The target was a lasso peptide biosynthesis PqqD family chaperone from Oscillatoriales.

Target sequence, possibly one domain of the protein: MITQQSVVTIAPDRLASELEGEMVVLDLKSGAYYGLNEVGTDIWKAIEEPKSVSEVIEIVVTKYDVEKEQCKQDTIALLQELEATGLIEVKDAAMA

Starting nanobody, numbered sequentially along the chain: EVQLVESGGGLVQAGGSLRLSCVASGIDELPPSMAWYRQPPGNERDWVATIGLAITAYADSVKGRFTVSRDNAKNTLYLQMNSLEPEDTATYYCWDEYREIWGQGTLVTVSS

Predicted starting complex, target first:
Amino acid sequence: MITQQSVVTIAPDRLASELEGEMVVLDLKSGAYYGLNEVGTDIWKAIEEPKSVSEVIEIVVTKYDVEKEQCKQDTIALLQELEATGLIEVKDAAMA
Amino acid sequence: EVQLVESGGGLVQAGGSLRLSCVASGIDELPPSMAWYRQPPGNERDWVATIGLAITAYADSVKGRFTVSRDNAKNTLYLQMNSLEPEDTATYYCWDEYREIWGQGTLVTVSS
């Protein structure tokens, strides 16, 4: 379950290349081929270093000039999609 | 009543391109995730591509040649098909996963 304190990172074994402003990602294990839209590309680039979900939300809010609560909900939905697809990993903020 | 109507199919020679459209009516906006499937003559319906909120995903057989996209203002899903091969011959359907509805299909025939 993703929370604002969760930390997101790019999943291992992915090759990514940007083509005309949109990221293209290859899953080396499965050979699956993914494209990311403009928002997805921005998120991907932002989490090349691990970031909290709250940090990702702030990046999106700043760039896209949307209401903060709407942006939070939309960003969490996007991150859930990326996690479900296997493109990112999500870790709880509670570190041991 | 929600309906999906595909268009843009036709006869094209190998190496050619087509752009398919799927217009959704009876709703204000496309659902977060939609997909294209195709059914070759005499075969089962196969997954082709999915578009979500941030991602697109493609079957191995079409990667690099097909591009799925959407225009939410027009409630329209697109499939750009390049470098078509005879094996791409099929009836193409759009799929709304949340409502579990199919379009009526549009026939694509790729000749050698």

Every structure and effect described here was computed, by comparing predicted interfaces, and none was measured.

The first mutant combined Gly52Val, Thr56Ile and Tyr58Glu, all in the binder's CDR2 loop, and the prediction marked it as affinity-reducing. It added two branched, oily side chains and traded an aromatic ring for a negative charge. Neither it nor the starting design had a reliable placement on the target, so no particular contact could be blamed. The starting design remained the baseline.

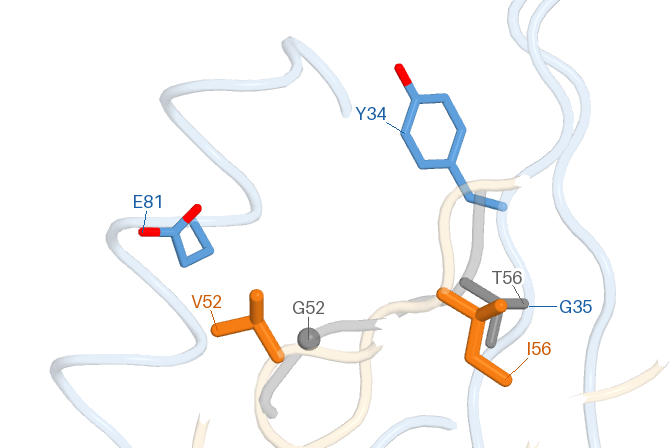
Thr56Ile and Gly52Val near target Tyr34, Gly35 and Glu81, with old side chains in gray, new ones in orange and target residues in blue. These views use one predicted model apiece and draw its polar contacts as dashes; the text counts only contacts that most of the models share.

With Ile55Asp and Thr56Gly introduced, the predicted affinity fell. These CDR2 mutations put a charge in place of a hydrophobic side chain and made the neighboring backbone more flexible. The model still could not settle on a binding mode, which left the drop unexplained, and both were discarded.

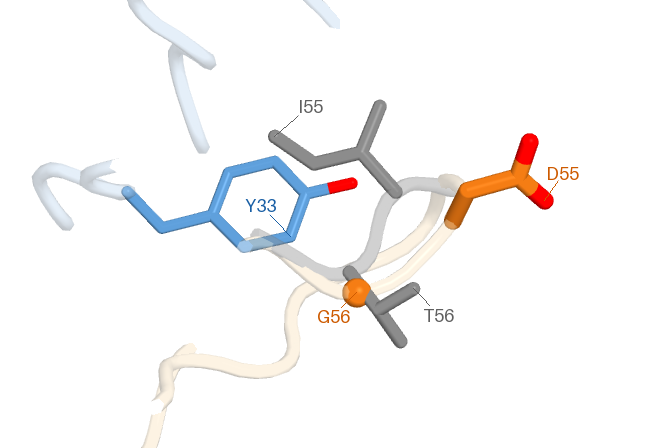
Ile55Asp and Thr56Gly with target Tyr33, the old binder laid onto the new pose.

Once Leu53Ile and Tyr58Arg were introduced, the nanobody was predicted to bind about as tightly as before. The first mutation only moved a branch in the side chain, while the second replaced a ring with a long, positively charged arm. With the placement still uncertain, the tie said little about what either position preferred. The baseline stayed as it was.

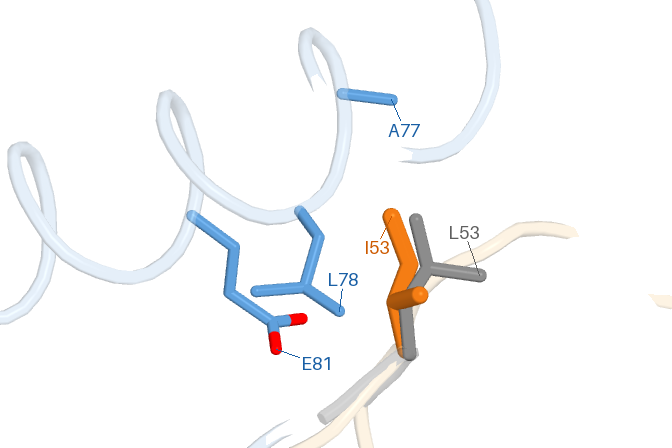
Leu53Ile beside target Ala77, Leu78 and Glu81.

Leu53Asp with Ile55Arg appeared, in the model, to impair binding. Two hydrophobic CDR2 residues became charged, and charges are generally costly to bury without a partner. There was no trustworthy complex in which to check that idea, and the pair was dropped.

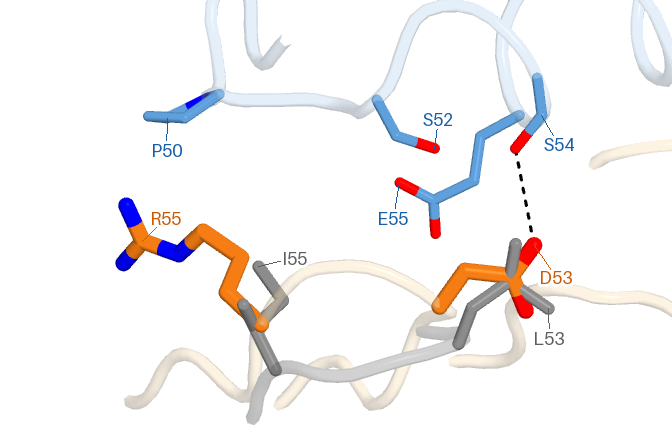
Leu53Asp and Ile55Arg with target Pro50, Ser52, Ser54 and Glu55, the old binder laid onto the new pose.

Gly52Pro with Leu53Phe came out as affinity-reducing in the prediction. The most flexible residue became the most constrained, and its neighbor gained a bulky ring. Once again there were no dependable contacts to interpret, and the starting design was kept.

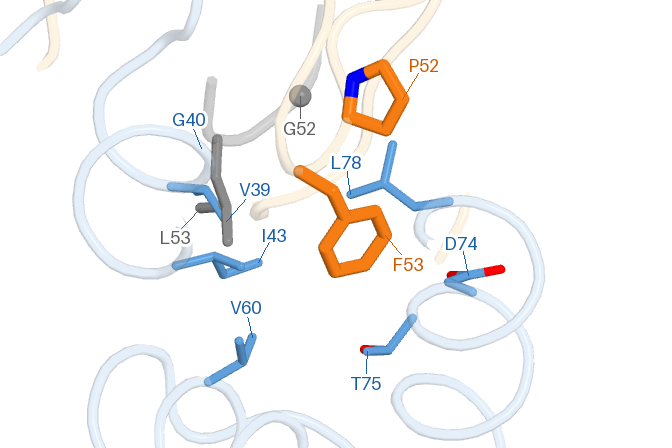
Leu53Phe and Gly52Pro with target residues including Val39, Ile43 and Leu78, the old binder laid onto the new pose.

With Gly52Met, Leu53Met and Ile55Val introduced, the predicted affinity rose. CDR2 now had a well-defined place on the target. The binder's Met52 lay against Glu81 and Thr85 of a target helix, and Met53 rested on Ala77, Leu78 and Glu81 of the same helix. Val55 touched the target's Leu36 and Glu81, and the backbones of both Met53 and Val55 formed hydrogen bonds to Glu81.

Further along, the binder's Ala54, Thr56 and Tyr58 made backbone-to-backbone hydrogen bonds with the target's Asn37, Gly35 and Tyr33, respectively. This alternating pattern is typical of one strand pairing with another. Flexible methionines may have suited the uneven helix surface while the compact valine let the loop approach the strand, though the credit could not be divided among the three. This mutant became the baseline.

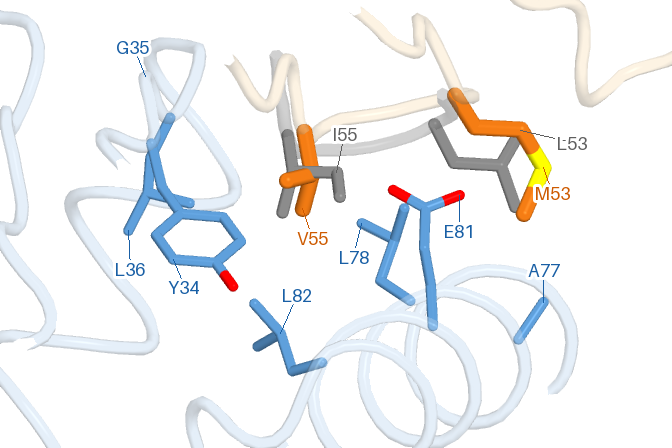
Ile55Val and Leu53Met among target residues including Leu36, Ala77, Leu78 and Glu81.

Once Thr56Ile, Ala57Asn and Tyr58Pro were introduced, the nanobody was predicted to be a much weaker binder. All three sat in the stretch paired with the target strand. Thr56 had bonded to the backbone of the target's Gly35 through both its own backbone and its hydroxyl, Ala57 had rested on target Tyr34, and Tyr58 had both paired with and leaned on target Tyr33. The mutant had no convincing placement. Isoleucine lacks the hydroxyl and proline has no backbone NH to donate, so disrupted pairing was a plausible cause. The baseline was unchanged.

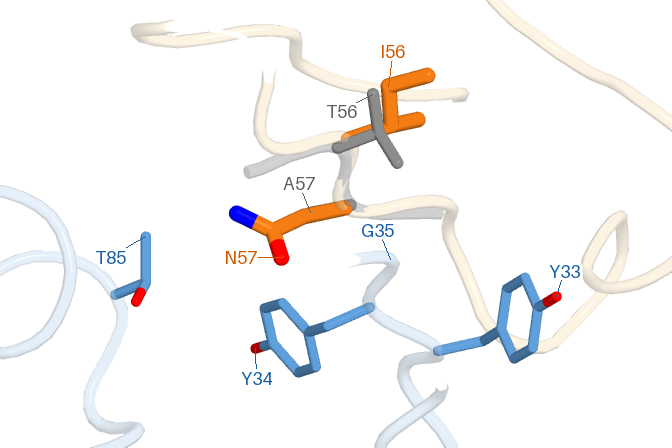
Thr56Ile and Ala57Asn with target Tyr33, Tyr34, Gly35 and Thr85, the variant laid onto the earlier design's pose.

Ala54Thr, Thr56Ile and Tyr58Ser together appeared to impair modelled binding. The binder's Ala54 had occupied a busy spot, its methyl against target Leu78 and its backbone bonded to target Asn37 and Glu81. A branched threonine may have crowded that spot, while the other mutations removed the hydroxyl at 56 and the ring at 58. The binding mode became uncertain, so these explanations could not be separated, and none of the three was kept.

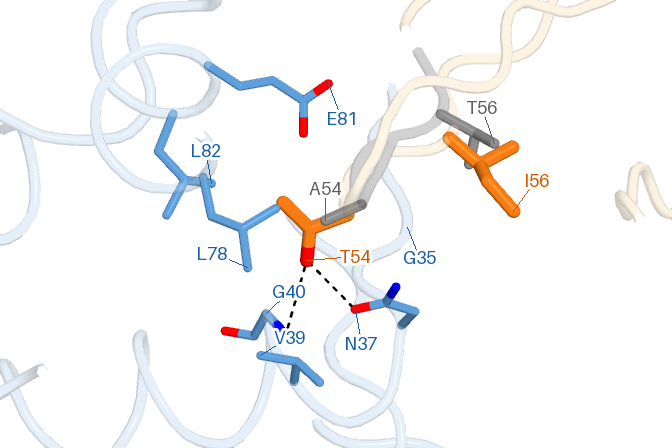
Ala54Thr and Thr56Ile with target residues including Gly35, Asn37, Leu78 and Glu81.

The prediction labelled Met52His with Val55Tyr as strongly affinity-reducing. The binder's Met52 had fitted against target Glu81 and Thr85, and Val55 against Leu36 and Glu81. Both were replaced by rigid rings, which may have been hard to accommodate where the target's helix and strand meet. The model no longer placed the nanobody reliably, and the baseline stood.

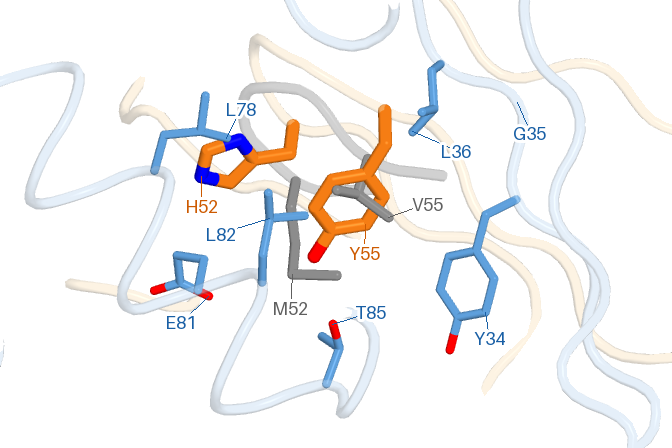
Val55Tyr and Met52His with target residues including Tyr34, Leu36, Glu81 and Thr85.

With Met53Pro and Ala57Gly introduced, the predicted affinity rose sharply. Yet both positions touched less of the target. Pro53 still lay against Glu81 but gave up methionine's contacts with Ala77 and Leu78 and its backbone hydrogen bond. Gly57 only grazed the target's Tyr33 and Tyr34, where alanine had sat against Tyr34. The binder also lost Val55's packing against Glu81 and the Thr56 side-chain bond to Gly35, while its framework residue Trp47 gained a contact with target Ala32.

The contacts alone did not account for so large a gain. Proline may have held the loop in a suitable shape, and removing the methyl at 57 may have let the framework settle closer. Both mutations were carried forward in the new baseline.

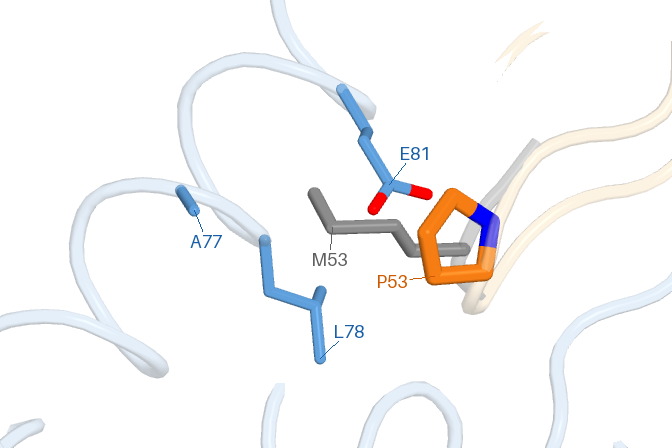
Met53Pro beside target Ala77, Leu78 and Glu81.

Once Pro53Lys and Gly57Pro were introduced, the nanobody became a weaker binder in the prediction. Lys53 made backbone hydrogen bonds to the target's Asn37 and Glu81 and lay against Leu78. Pro57 pressed on target Tyr34, and the binder's Val55 gained contacts with Glu81, Leu82 and Leu87. However, the binder's Trp47 left target Ala32, Ala54 left Leu78, and the framework residue Asp60 left Gly31. This suggested that the nanobody had shifted, gaining local contacts at the expense of its overall seating. The baseline was retained.

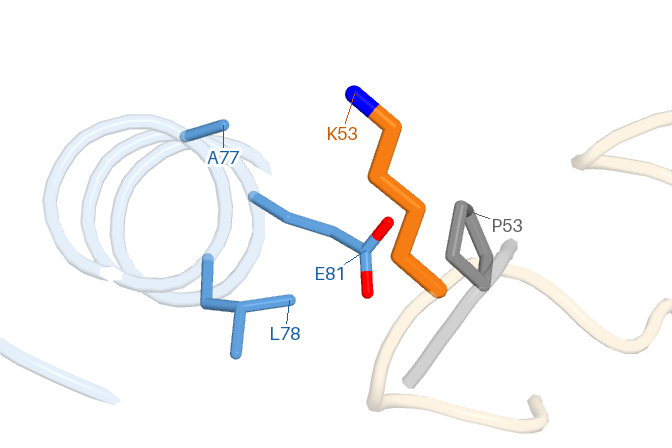
Pro53Lys beside target Ala77, Leu78 and Glu81.

Met52Val, Ala54Ile and Val55Pro appeared to impair binding severely in the model. Valine had less reach than the methionine that spanned target Glu81 and Thr85, and isoleucine brought bulk to alanine's spot beside Leu78. Val55 had nestled against target Tyr34 and Leu36 and offered a backbone hydrogen bond to Glu81, which proline could not donate. Any of these might explain why the defined binding mode disappeared. The mutant was set aside.

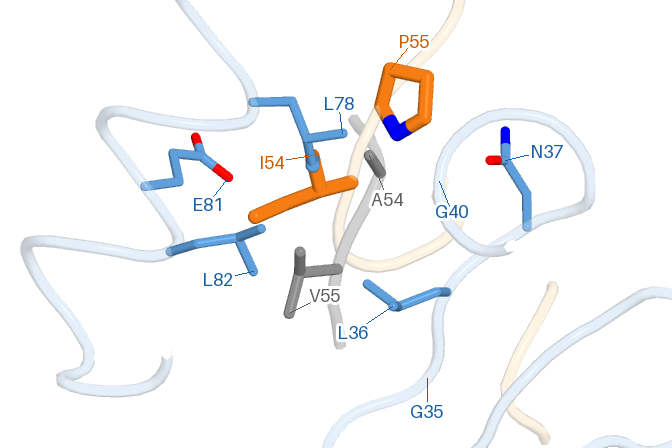
Ala54Ile and Val55Pro with target residues including Leu36, Asn37, Leu78 and Glu81.

Pro31Ala in CDR1, together with Tyr98Glu in CDR3, was predicted to be affinity-enhancing. Neither binder position made consistent contact with the target before or after, so the interface offered no explanation. Relaxing a proline and replacing an aromatic ring with a charge might have acted indirectly on the nanobody's own loops. The pair joined the baseline.

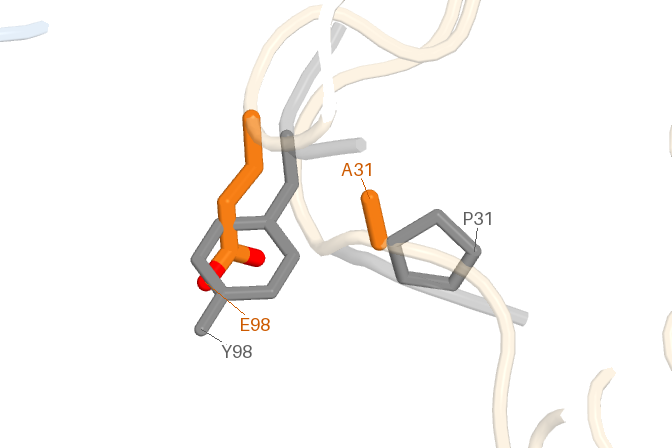
Pro31Ala and Tyr98Glu, with no target residue close enough to be drawn.

With Pro53Arg and Tyr58Pro introduced, the predicted affinity fell steeply. The binder's Pro53 had rested on target Glu81, and Tyr58 had paired backbones with target Tyr33. Arginine could in principle form a salt bridge with Glu81, but no reliable complex emerged. As with the earlier Tyr58Pro mutant, a break in the strand pairing was a reasonable suspect, this time alongside a looser loop at 53. Neither mutation was kept.

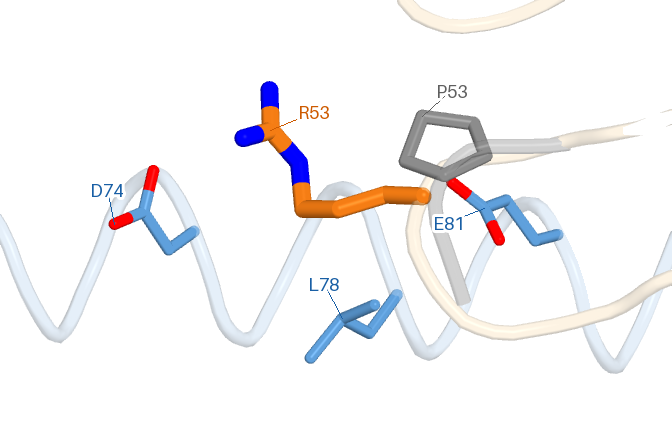
Pro53Arg near target Asp74, Leu78 and Glu81.

Once Val55Leu and Thr56Asn were introduced, the nanobody was predicted to be a far weaker binder. The contacts changed surprisingly little. Leu55 still met the target's Tyr34 and Leu36 and now touched Glu81, but it lacked valine's backbone hydrogen bond to that residue. Asn56 kept the backbone pairing with target Gly35, and the binder's Pro53 gained a backbone bond to Asn37. Valine and threonine both branch close to the backbone and favor extended strands, so their replacements may have held the pairing geometry less well. The baseline did not change.

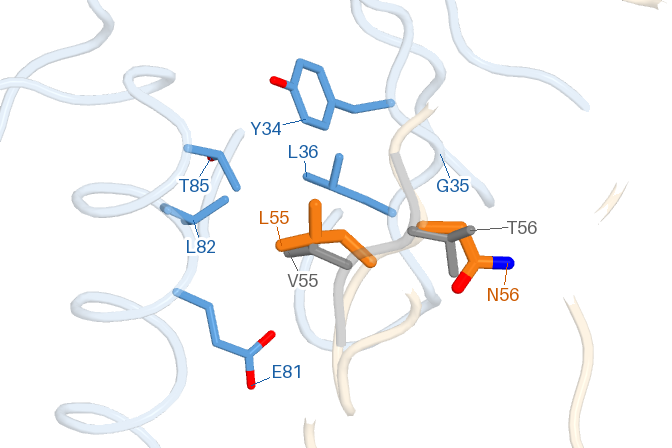
Val55Leu and Thr56Asn with target residues including Tyr34, Gly35, Leu36 and Glu81.

Met52Gly, Pro53Leu and Gly57Ala, which restored three starting residues, appeared to impair modelled binding greatly. Gly52 only brushed target Glu81 and no longer reached Thr85. Leu53 spread over the target's Ala77, Leu78 and Glu81 and made backbone bonds to Asn37 and Glu81. Ala57 returned to target Tyr34, and Val55 picked up Glu81 and Leu87. Meanwhile the binder's Trp47 lost Ala32 and Tyr34, and Ala54 lost Leu78. As with Pro53Lys and Gly57Pro, richer contacts at 53 and 57 came with poorer framework contact, and the missing methionine may have added to the cost. The mutant was discarded.

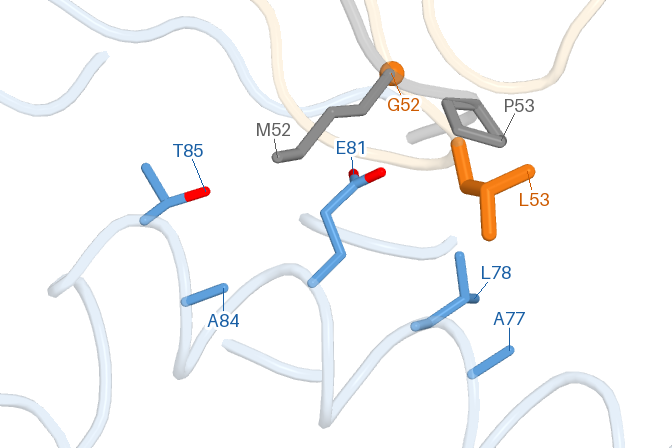
Pro53Leu and Met52Gly with target Ala77, Leu78, Glu81, Ala84 and Thr85.

The best design overall was the baseline reached with Pro31Ala and Tyr98Glu, which also carried Gly52Met, Leu53Pro, Ile55Val and Ala57Gly. It was predicted to bind far better than the starting nanobody, with a confidently modelled interface.

Final sequence: EVQLVESGGGLVQAGGSLRLSCVASGIDELAPSMAWYRQPPGNERDWVATIMPAVTGYADSVKGRFTVSRDNAKNTLYLQMNSLEPEDTATYYCWDEEREIWGQGTLVTVSS

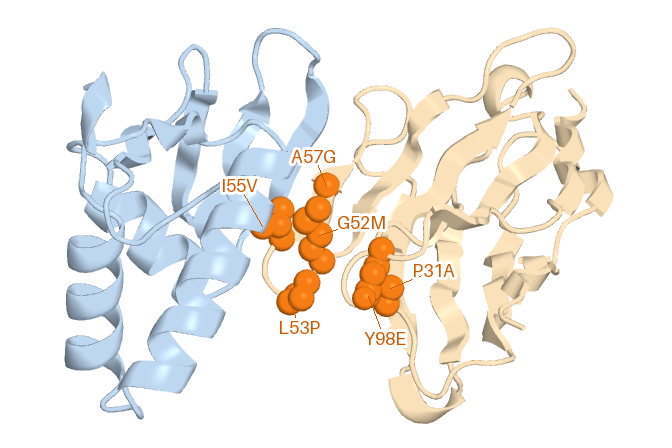
The whole final complex, with the target in pale blue, the binder in pale orange and side chains that differ from the start as orange spheres.

For this target, the predictions favored a CDR2 that paired with the edge of a strand while resting against the neighboring helix. The binder's Ala54, Thr56 and Tyr58 carried the backbone pairing with the target's Asn37, Gly35 and Tyr33, and the backbones of Ala54 and Val55 bonded to target Glu81. From the framework, Trp47 met the target's Ala32 and Tyr34, and Asp60 met Gly31.

The preferred side chains were a flexible methionine at binder position 52 to reach Glu81 and Thr85, proline at 53, a small alanine at 54 against Leu78, and a compact valine at 55 against Tyr34 and Leu36. Threonine at 56, glycine at 57 and tyrosine at 58 completed the stretch, with Ala31 and Glu98 favored away from the interface. Because mutations always came in groups, these preferences are best read as a combination. The predictions argued against bulkier residues at 54 and 55, against proline at 55 or 58, where the backbone made hydrogen bonds, and against chasing extra contacts at 53 and 57 when they cost the framework its hold on the target.